# Design review: a minibinder against arsenate reductase

The target was arsenate reductase from Gammaproteobacteria.

Target sequence: MLTIYGIKNCDTVKKSLKWLDKHSVDYQFIDVREQPLEKETVLDWLNELPAEQLINKRSTSWRNLSDDQKALTDNNQLAELVAEQPTLFKRPLVKDSDGIHCGFKDAQWSKRYL

Starting binder sequence: SEKREKLENLIEYFEEIREEIERLGRVDDEFYEVLEEIREEVAYLAERADEEELLREAERLKKAMAEFKEYAERRYRYYNQ

Computed backbone of the complex, before any changes:
Amino acid sequence: MLTIYGIKNCDTVKKSLKWLDKHSVDYQFIDVREQPLEKETVLDWLNELPAEQLINKRSTSWRNLSDDQKALTDNNQLAELVAEQPTLFKRPLVKDSDGIHCGFKDAQWSKRYL
Amino acid sequence: SEKREKLENLIEYFEEIREEIERLGRVDDEFYEVLEEIREEVAYLAERADEEELLREAERLKKAMAEFKEYAERRYRYYNQ
């Protein structure tokens, strides 16, 4: 069972869900605009996936952070920021039995789930 | 207002990426990623717009981004880093 975190109106997330449906891969989708993230959930992510791989520096949320916020390295403080501003994590974020990864890549997902 | 300020930031971000693409003469994954981020934020803001002018400005930005994406894809080469 996969858990997919993202924003349903995001094209990459839509593509990811269509791919899972096409290949009959079971999943639960959590739309973070509708179902607010808990800090503890994001902290669990950061304990498994380095911040460099999780943080979405392309987002306007990142652009609007102060220099001090952009310099944060503490996972508790980072988790709080991401939970408050969910566009700060790369979408989709996928939790499966083997761990956590971000982004959709057809070749990688084919190797992992097919 | 907070929503107007957010829209102004989105417009600025689009203008920055547009100018960068025009300067470089190529498109890349960053271009598409930034457009997707802005588009999702504009859509979210438009859905919650409480004044007609804010909604019109959001729709104008959405249209401008779609037009520039089509133009850039015809005009410039894709560069895969």

All structures and outcomes described here were predicted by computation, and none was measured in an experiment.

## 1. Positions 36 and 67

The first variant swapped E to N at position 36 and E to D at position 67, and it came out far behind the starting design in the prediction. Binder E36, on helix 2, had rested against target C10 and D11, hydrogen bonding to T12 and the backbone of D11 and T12. Binder E67, on helix 3, had no stable contact. The variant could not be placed reliably on the target, and neither swap could be blamed alone. The start remained the running best.

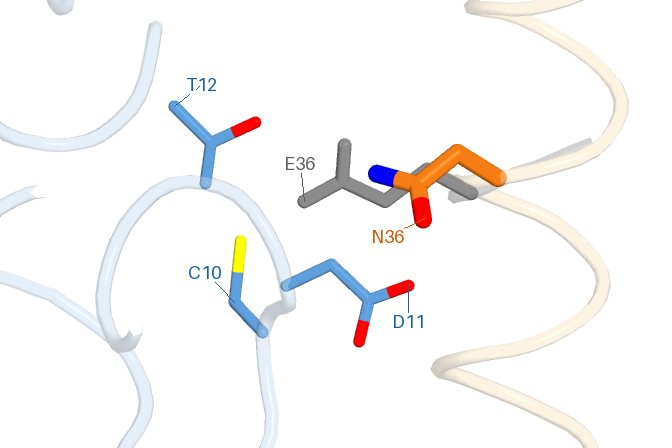
E to N at position 36 beside target C10, D11 and T12, with the old side chain gray, the new one orange and target residues blue. The close-ups each come from a single predicted structure, whose polar contacts are dashed; the text counts only contacts that most of the models share.

## 2. Position 41

With E to G at position 41, predicted affinity fell sharply. Binder E41, on helix 2, had formed a salt bridge with target R33 and a hydrogen bond with T87, and no dependable binding arrangement emerged without it. Glycine offers neither interaction and tends to loosen helices, so either effect may have contributed.

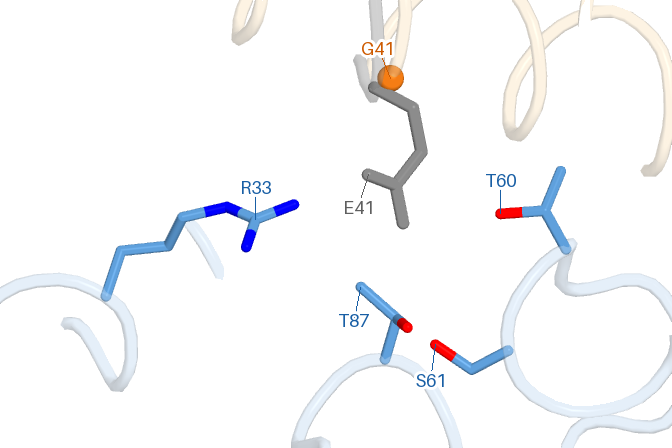
E to G at position 41, overlaid on the earlier pose near target R33, T60 and T87.

## 3. Positions 33 and 41

Swapping E to H at position 33 and E to K at position 41 greatly reduced predicted binding. Both glutamates had paired with arginines: binder E33 with target R58, and binder E41 with target R33. The variant's placement was uncertain. A mostly neutral histidine and a positive lysine probably suited these basic partners poorly, though their effects were not separated.

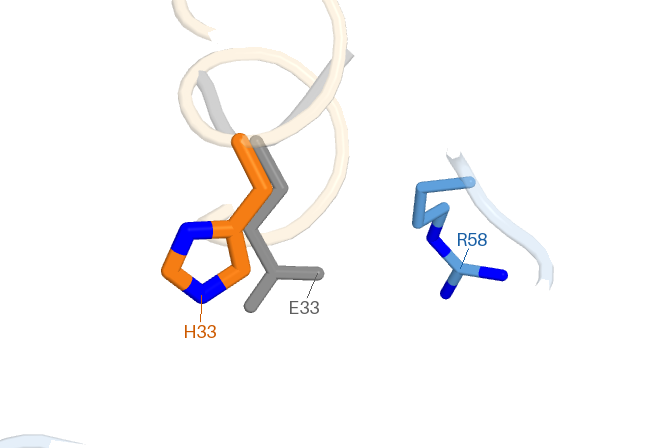
E to H at position 33, overlaid on the earlier pose beside target R58.

## 4. Position 40

The variant with E to V at position 40 scored above the running best. Binder E40, on helix 2, had lain against target I7 and formed a salt bridge with R33. Valine gave up that bridge, kept I7 and reached target C10, while binder E41 gained contact with target T60. A compact nonpolar side chain plausibly suited the isoleucine and cysteine better, especially as binder E41 still supplied a partner for the arginine. V40 was carried forward.

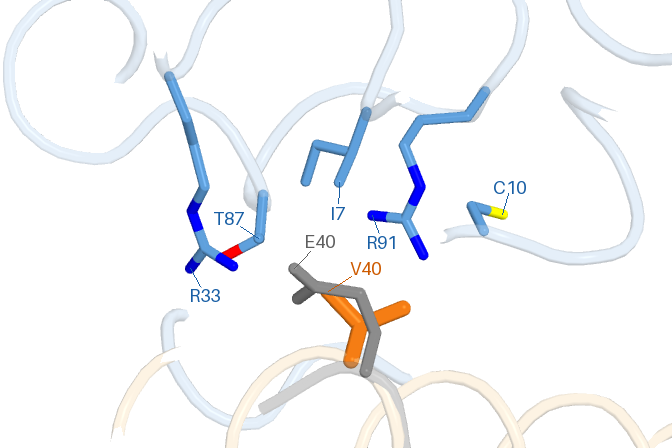
E to V at position 40 among target I7, C10 and R33.

## 5. Positions 33 and 37

Together, E to Y at position 33 and E to S at position 37 scored far below the running best. Binder E37 had formed a salt bridge with target R91, hydrogen bonded to N56 and leaned on R58 and S59, while binder E33 had paired with target R58. No reliable complex was predicted. Removing both charges from this arginine-rich patch was a likely cause, and serine may also have been too short to reach the same partners.

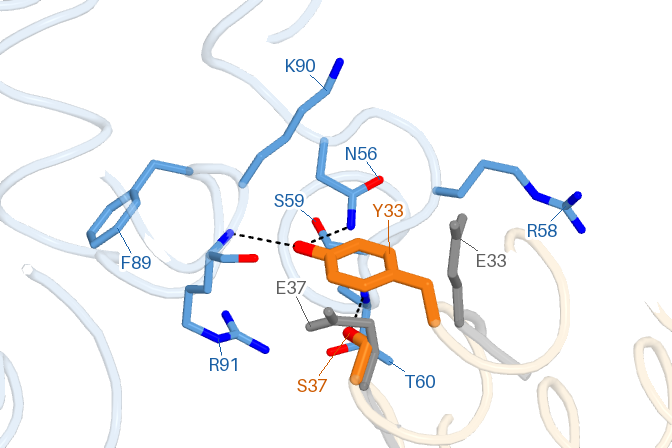
E to S at position 37 and E to Y at position 33, with target N56, R58, S59 and R91.

## 6. Positions 13 and 44

Predicted affinity fell steeply after Y to E at position 13 and Y to R at position 44. Binder Y13, on helix 1, had contacted target T60 and R63 and hydrogen bonded to the R58 backbone. Binder Y44 had lain against target R33. The new contacts could not be read with confidence. Repulsion between binder R44 and target R33 was one possible cause, and a poorly accommodated charge at position 13 was another.

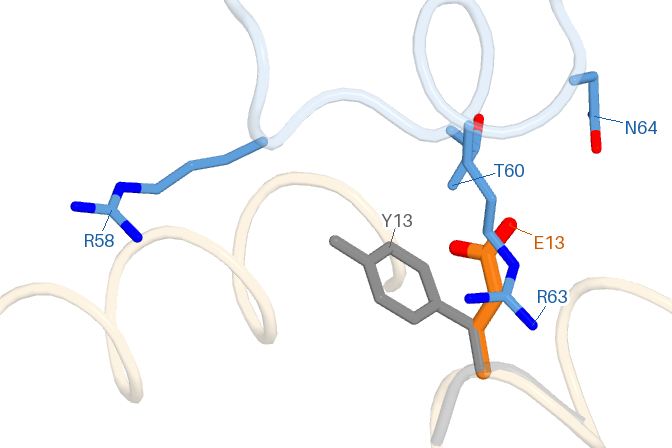
Y to E at position 13, overlaid on the earlier pose near target R58, T60 and R63.

## 7. Positions 34 and 76

V to I at position 34 and Y to F at position 76 left predicted binding essentially unchanged. Isoleucine touched target R58 as valine had, and binder position 76 had no lasting contact with either ring. These conservative swaps seemed to offer the target nothing new, and neither was kept.

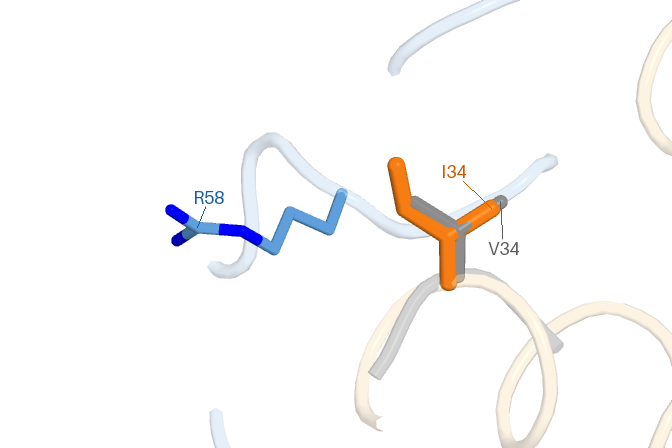
V to I at position 34 beside target R58.

## 8. Positions 39 and 41

A variant combining R to Y at position 39 and E to Y at position 41 came out far behind in the prediction. Binder R39 had formed a salt bridge with target D11 and a hydrogen bond to the target N9 backbone, whereas Y39 held no stable contact. Binder Y41 only grazed target R33 and T60, losing the glutamate's salt bridge and its bond to T87. Binder E36 gained contact with target T12, apparently too little to offset the lost charge pairing.

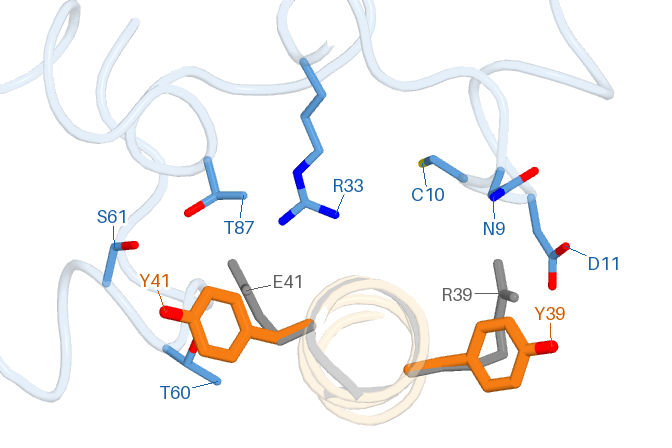
E to Y at position 41 and R to Y at position 39, with target N9, D11, R33 and T60.

## 9. Position 16

With E to W at position 16, the variant scored about level with the running best and was not kept. Binder E16 had formed a salt bridge with target R63, which tryptophan merely brushed. That bridge therefore seemed to contribute little, as is common for charge pairs exposed to water.

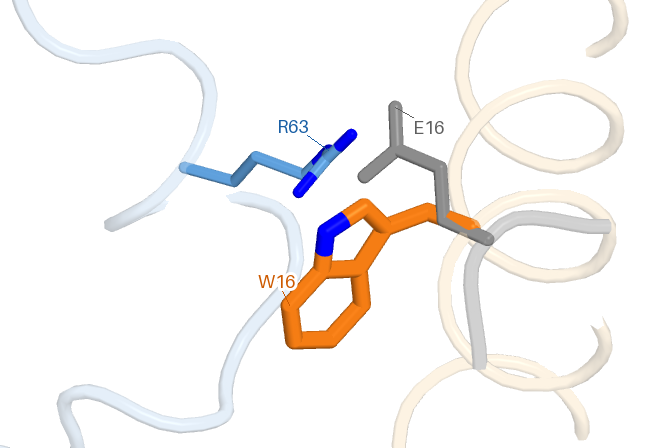
E to W at position 16 beside target R63.

## 10. Positions 37 and 41

Predicted binding was greatly reduced by E to F at position 37 together with E to W at position 41. The glutamates had formed salt bridges with target R91 and R33 and hydrogen bonds with N56 and T87. The variant found no convincing position on the target. Aromatic rings can stack against arginine, but here their bulk seemed a poor substitute for charge and hydrogen bonding.

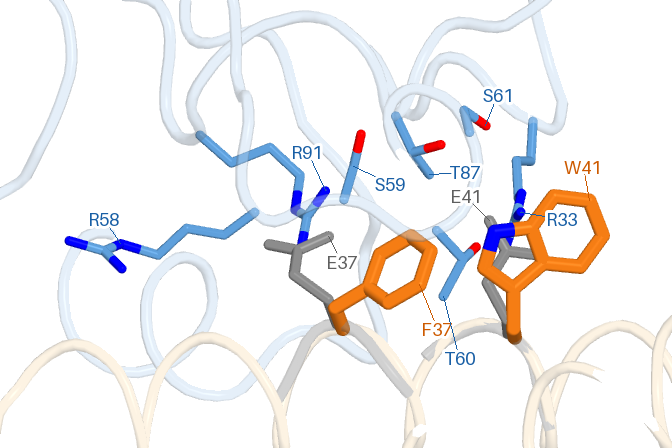
E to F at position 37 and E to W at position 41, overlaid on the earlier pose near target R33, R58, T87 and R91.

## 11. Positions 12 and 16

Swapping E to K at position 12 and E to R at position 16 made little difference to predicted affinity. Binder E12 had skimmed target R63 and E16 had paired with it, but neither replacement held a contact. Elsewhere, binder E47 gained a hydrogen bond to target N9, and binder Y13 lost its bond to the target R58 backbone. This part of helix 1 appeared to tolerate even charge reversal. The running best stayed as it was.

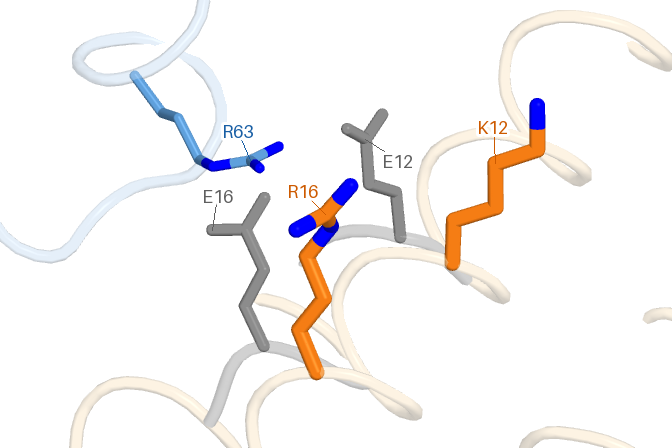
E to R at position 16 and E to K at position 12, with target R63.

## 12. Positions 43 and 51

After A to I at position 43 and E to S at position 51, predicted affinity rose. Binder A43, on helix 2, had scarcely reached target N9, whereas isoleucine settled against it. Loop position 51 had no stable contact before or after. Binder E47 gained a hydrogen bond to target N9, while bonds from binder E36 to the target D11 backbone and from binder E41 to target T87 disappeared. Fuller packing at target N9 was a plausible explanation, although neither swap was tested alone. Both entered the running best.

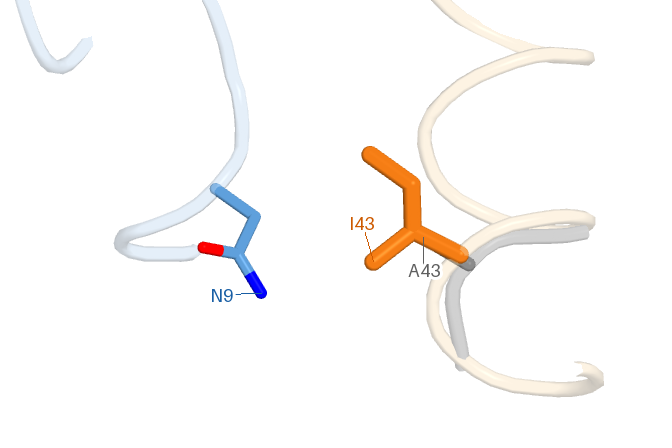
A to I at position 43 beside target N9.

## 13. Positions 36 and 79

E to N at position 36, now paired with Y to R at position 79, left predicted binding about unchanged. Binder E36 had contacted target C10 and hydrogen bonded to T12, but sat near the like charge of D11. Asparagine instead bonded to the target D11 backbone, perhaps trading lost contacts for less repulsion. Binder position 79 made no persistent contact in either form, and neither swap was kept. Since N36 was tolerated here, the first variant's result may have depended on its partner swap or on the earlier sequence.

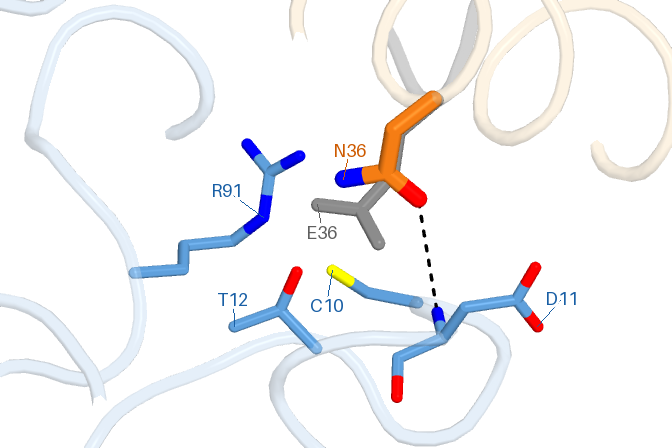
E to N at position 36 among target C10, D11, T12 and R91.

## 14. Position 5

Predicted affinity held roughly steady with E to R at position 5. Neither side chain engaged the target from this early part of helix 1. Binder E36 regained its hydrogen bond to the target D11 backbone without evident benefit, and the swap was set aside.

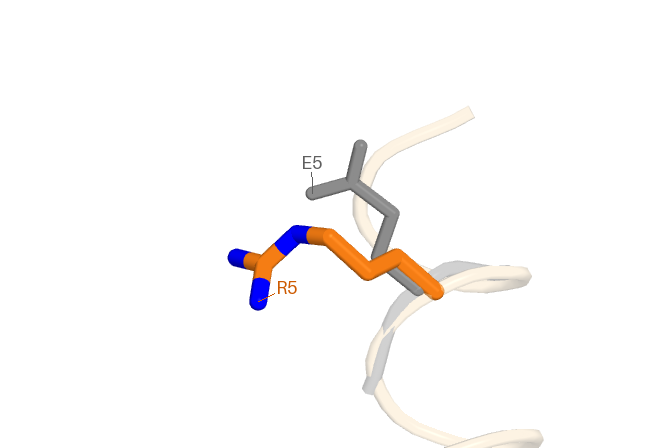
E to R at position 5, with no target residue close enough to draw.

## 15. Position 41

On its own, E to R at position 41 put the variant far behind in the prediction. Binder E41 had paired with target R33 and rested on T60, and with arginine the complex became uncertain. Repulsion from target R33 was a reasonable inference. Glycine, lysine, tyrosine and tryptophan had also appeared here in variants that scored far lower, and all lacked the negative charge.

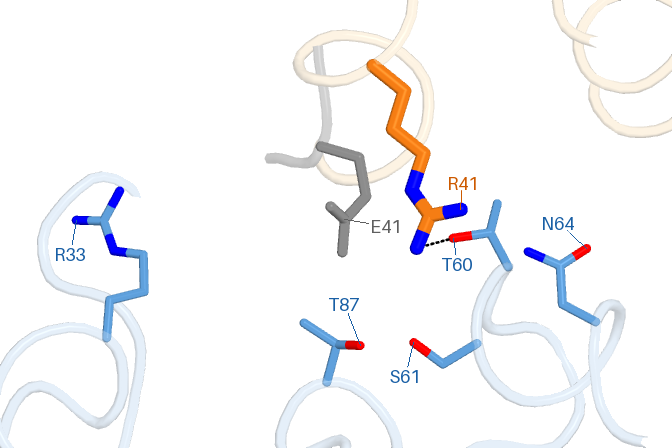
E to R at position 41 near target R33, T60 and T87.

## 16. Position 13

The swap of Y to V at position 13 scored about even with the running best and was not retained. Valine kept contact with target R63 but lost T60 and the R58 backbone bond. The binder's own N9 gained a hydrogen bond to target N64, binder V34 left target R58, and binder E36 shifted its hydrogen bonding from target T12 to the D11 backbone. These adjustments may have compensated for the missing ring. Losing Y13 alone thus seemed unlikely to explain variant 6.

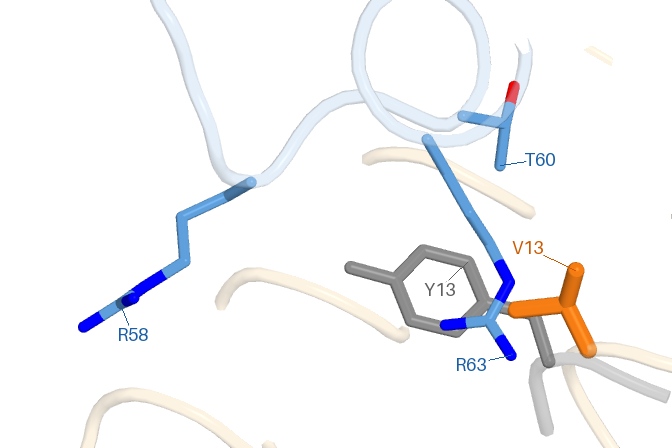
Y to V at position 13 beside target R58, T60 and R63.

## 17. Positions 19 and 52

Combining E to R at position 19 with E to P at position 52 left predicted binding much as it was. Neither binder position had a stable target contact before or after. Proline often disrupts helices, but it may have been tolerated because it sat at the start of helix 3. Neither swap was carried forward.

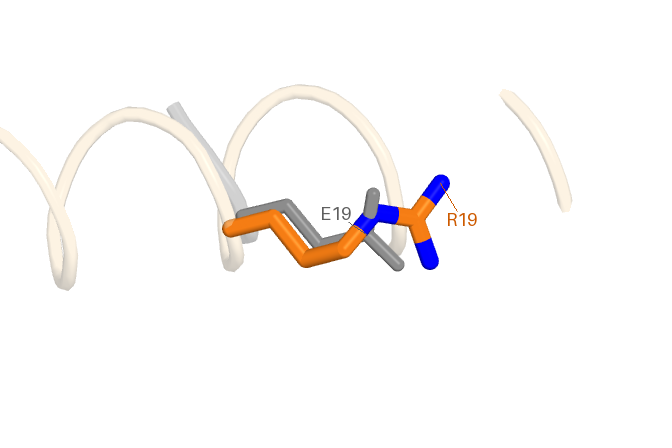
E to R at position 19, with no target residue within drawing range.

## 18. Position 24

L to E at position 24 brought no appreciable change in predicted affinity. Neither leucine nor glutamate engaged the target from this site on helix 1, suggesting that extra negative charge was of little use without a partner. The running best stood.

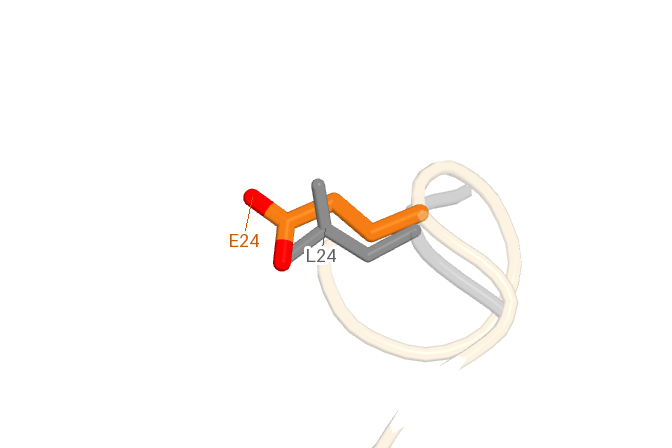
L to E at position 24, with no target residue near enough to show.

## 19. Position 57

With E to D at position 57, predicted binding was effectively unchanged. The swap shortened a side chain on helix 3 while preserving its charge, and neither form held a target contact. It was not adopted.

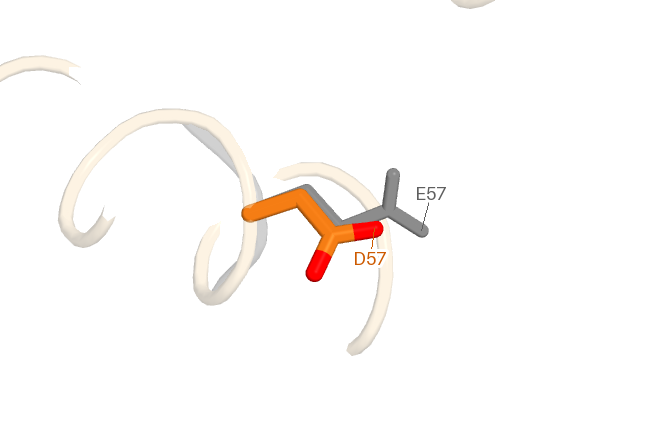
E to D at position 57, with no target residue close enough to appear.

## The overall best and what the predictions favored

The overall best was variant 12, which carried E to V at position 40, A to I at position 43 and E to S at position 51. It came out far ahead of the start in the prediction, with a confidently modelled interface.

Final binder sequence: SEKREKLENLIEYFEEIREEIERLGRVDDEFYEVLEEIRVEVIYLAERADSEELLREAERLKKAMAEFKEYAERRYRYYNQ

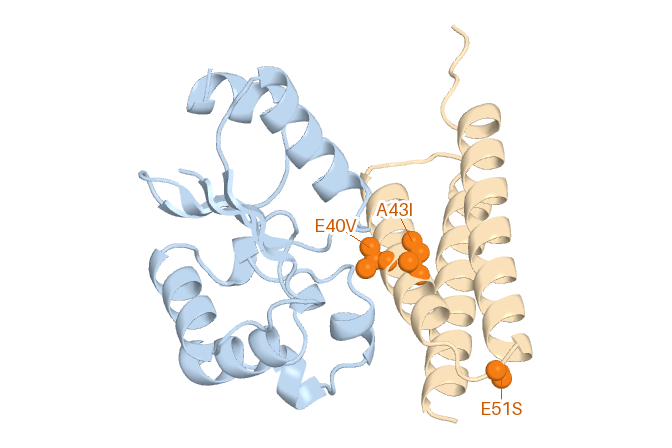
The whole final complex, with the target pale blue, the binder pale orange and side chains that differ from the start as orange spheres.

The predictions favored a binder whose helix 2 presented acidic side chains to the target's arginines. Evidence was strongest for binder E41 opposite target R33, where single swaps were enough to reduce predicted binding sharply. Binder E37, facing target R91 and N56, and binder E33, facing target R58, also looked worth preserving, though they were changed only in paired swaps. The same caution applied to binder R39 at target D11 and binder Y44 at target R33.

Beside those charges, the predictions favored nonpolar packing: a compact valine at binder position 40 against target I7 and C10, and probably isoleucine at position 43 against target N9. Helix 1 was more permissive, accepting valine at position 13 and tryptophan or arginine at 16, while position 36 accepted asparagine in only one of its two settings. Variants that changed only positions outside the interface brought no predicted gain. The changes to avoid were stripping the acids from positions 33 and 37 and, above all, putting glycine, an aromatic ring or a positive charge at position 41.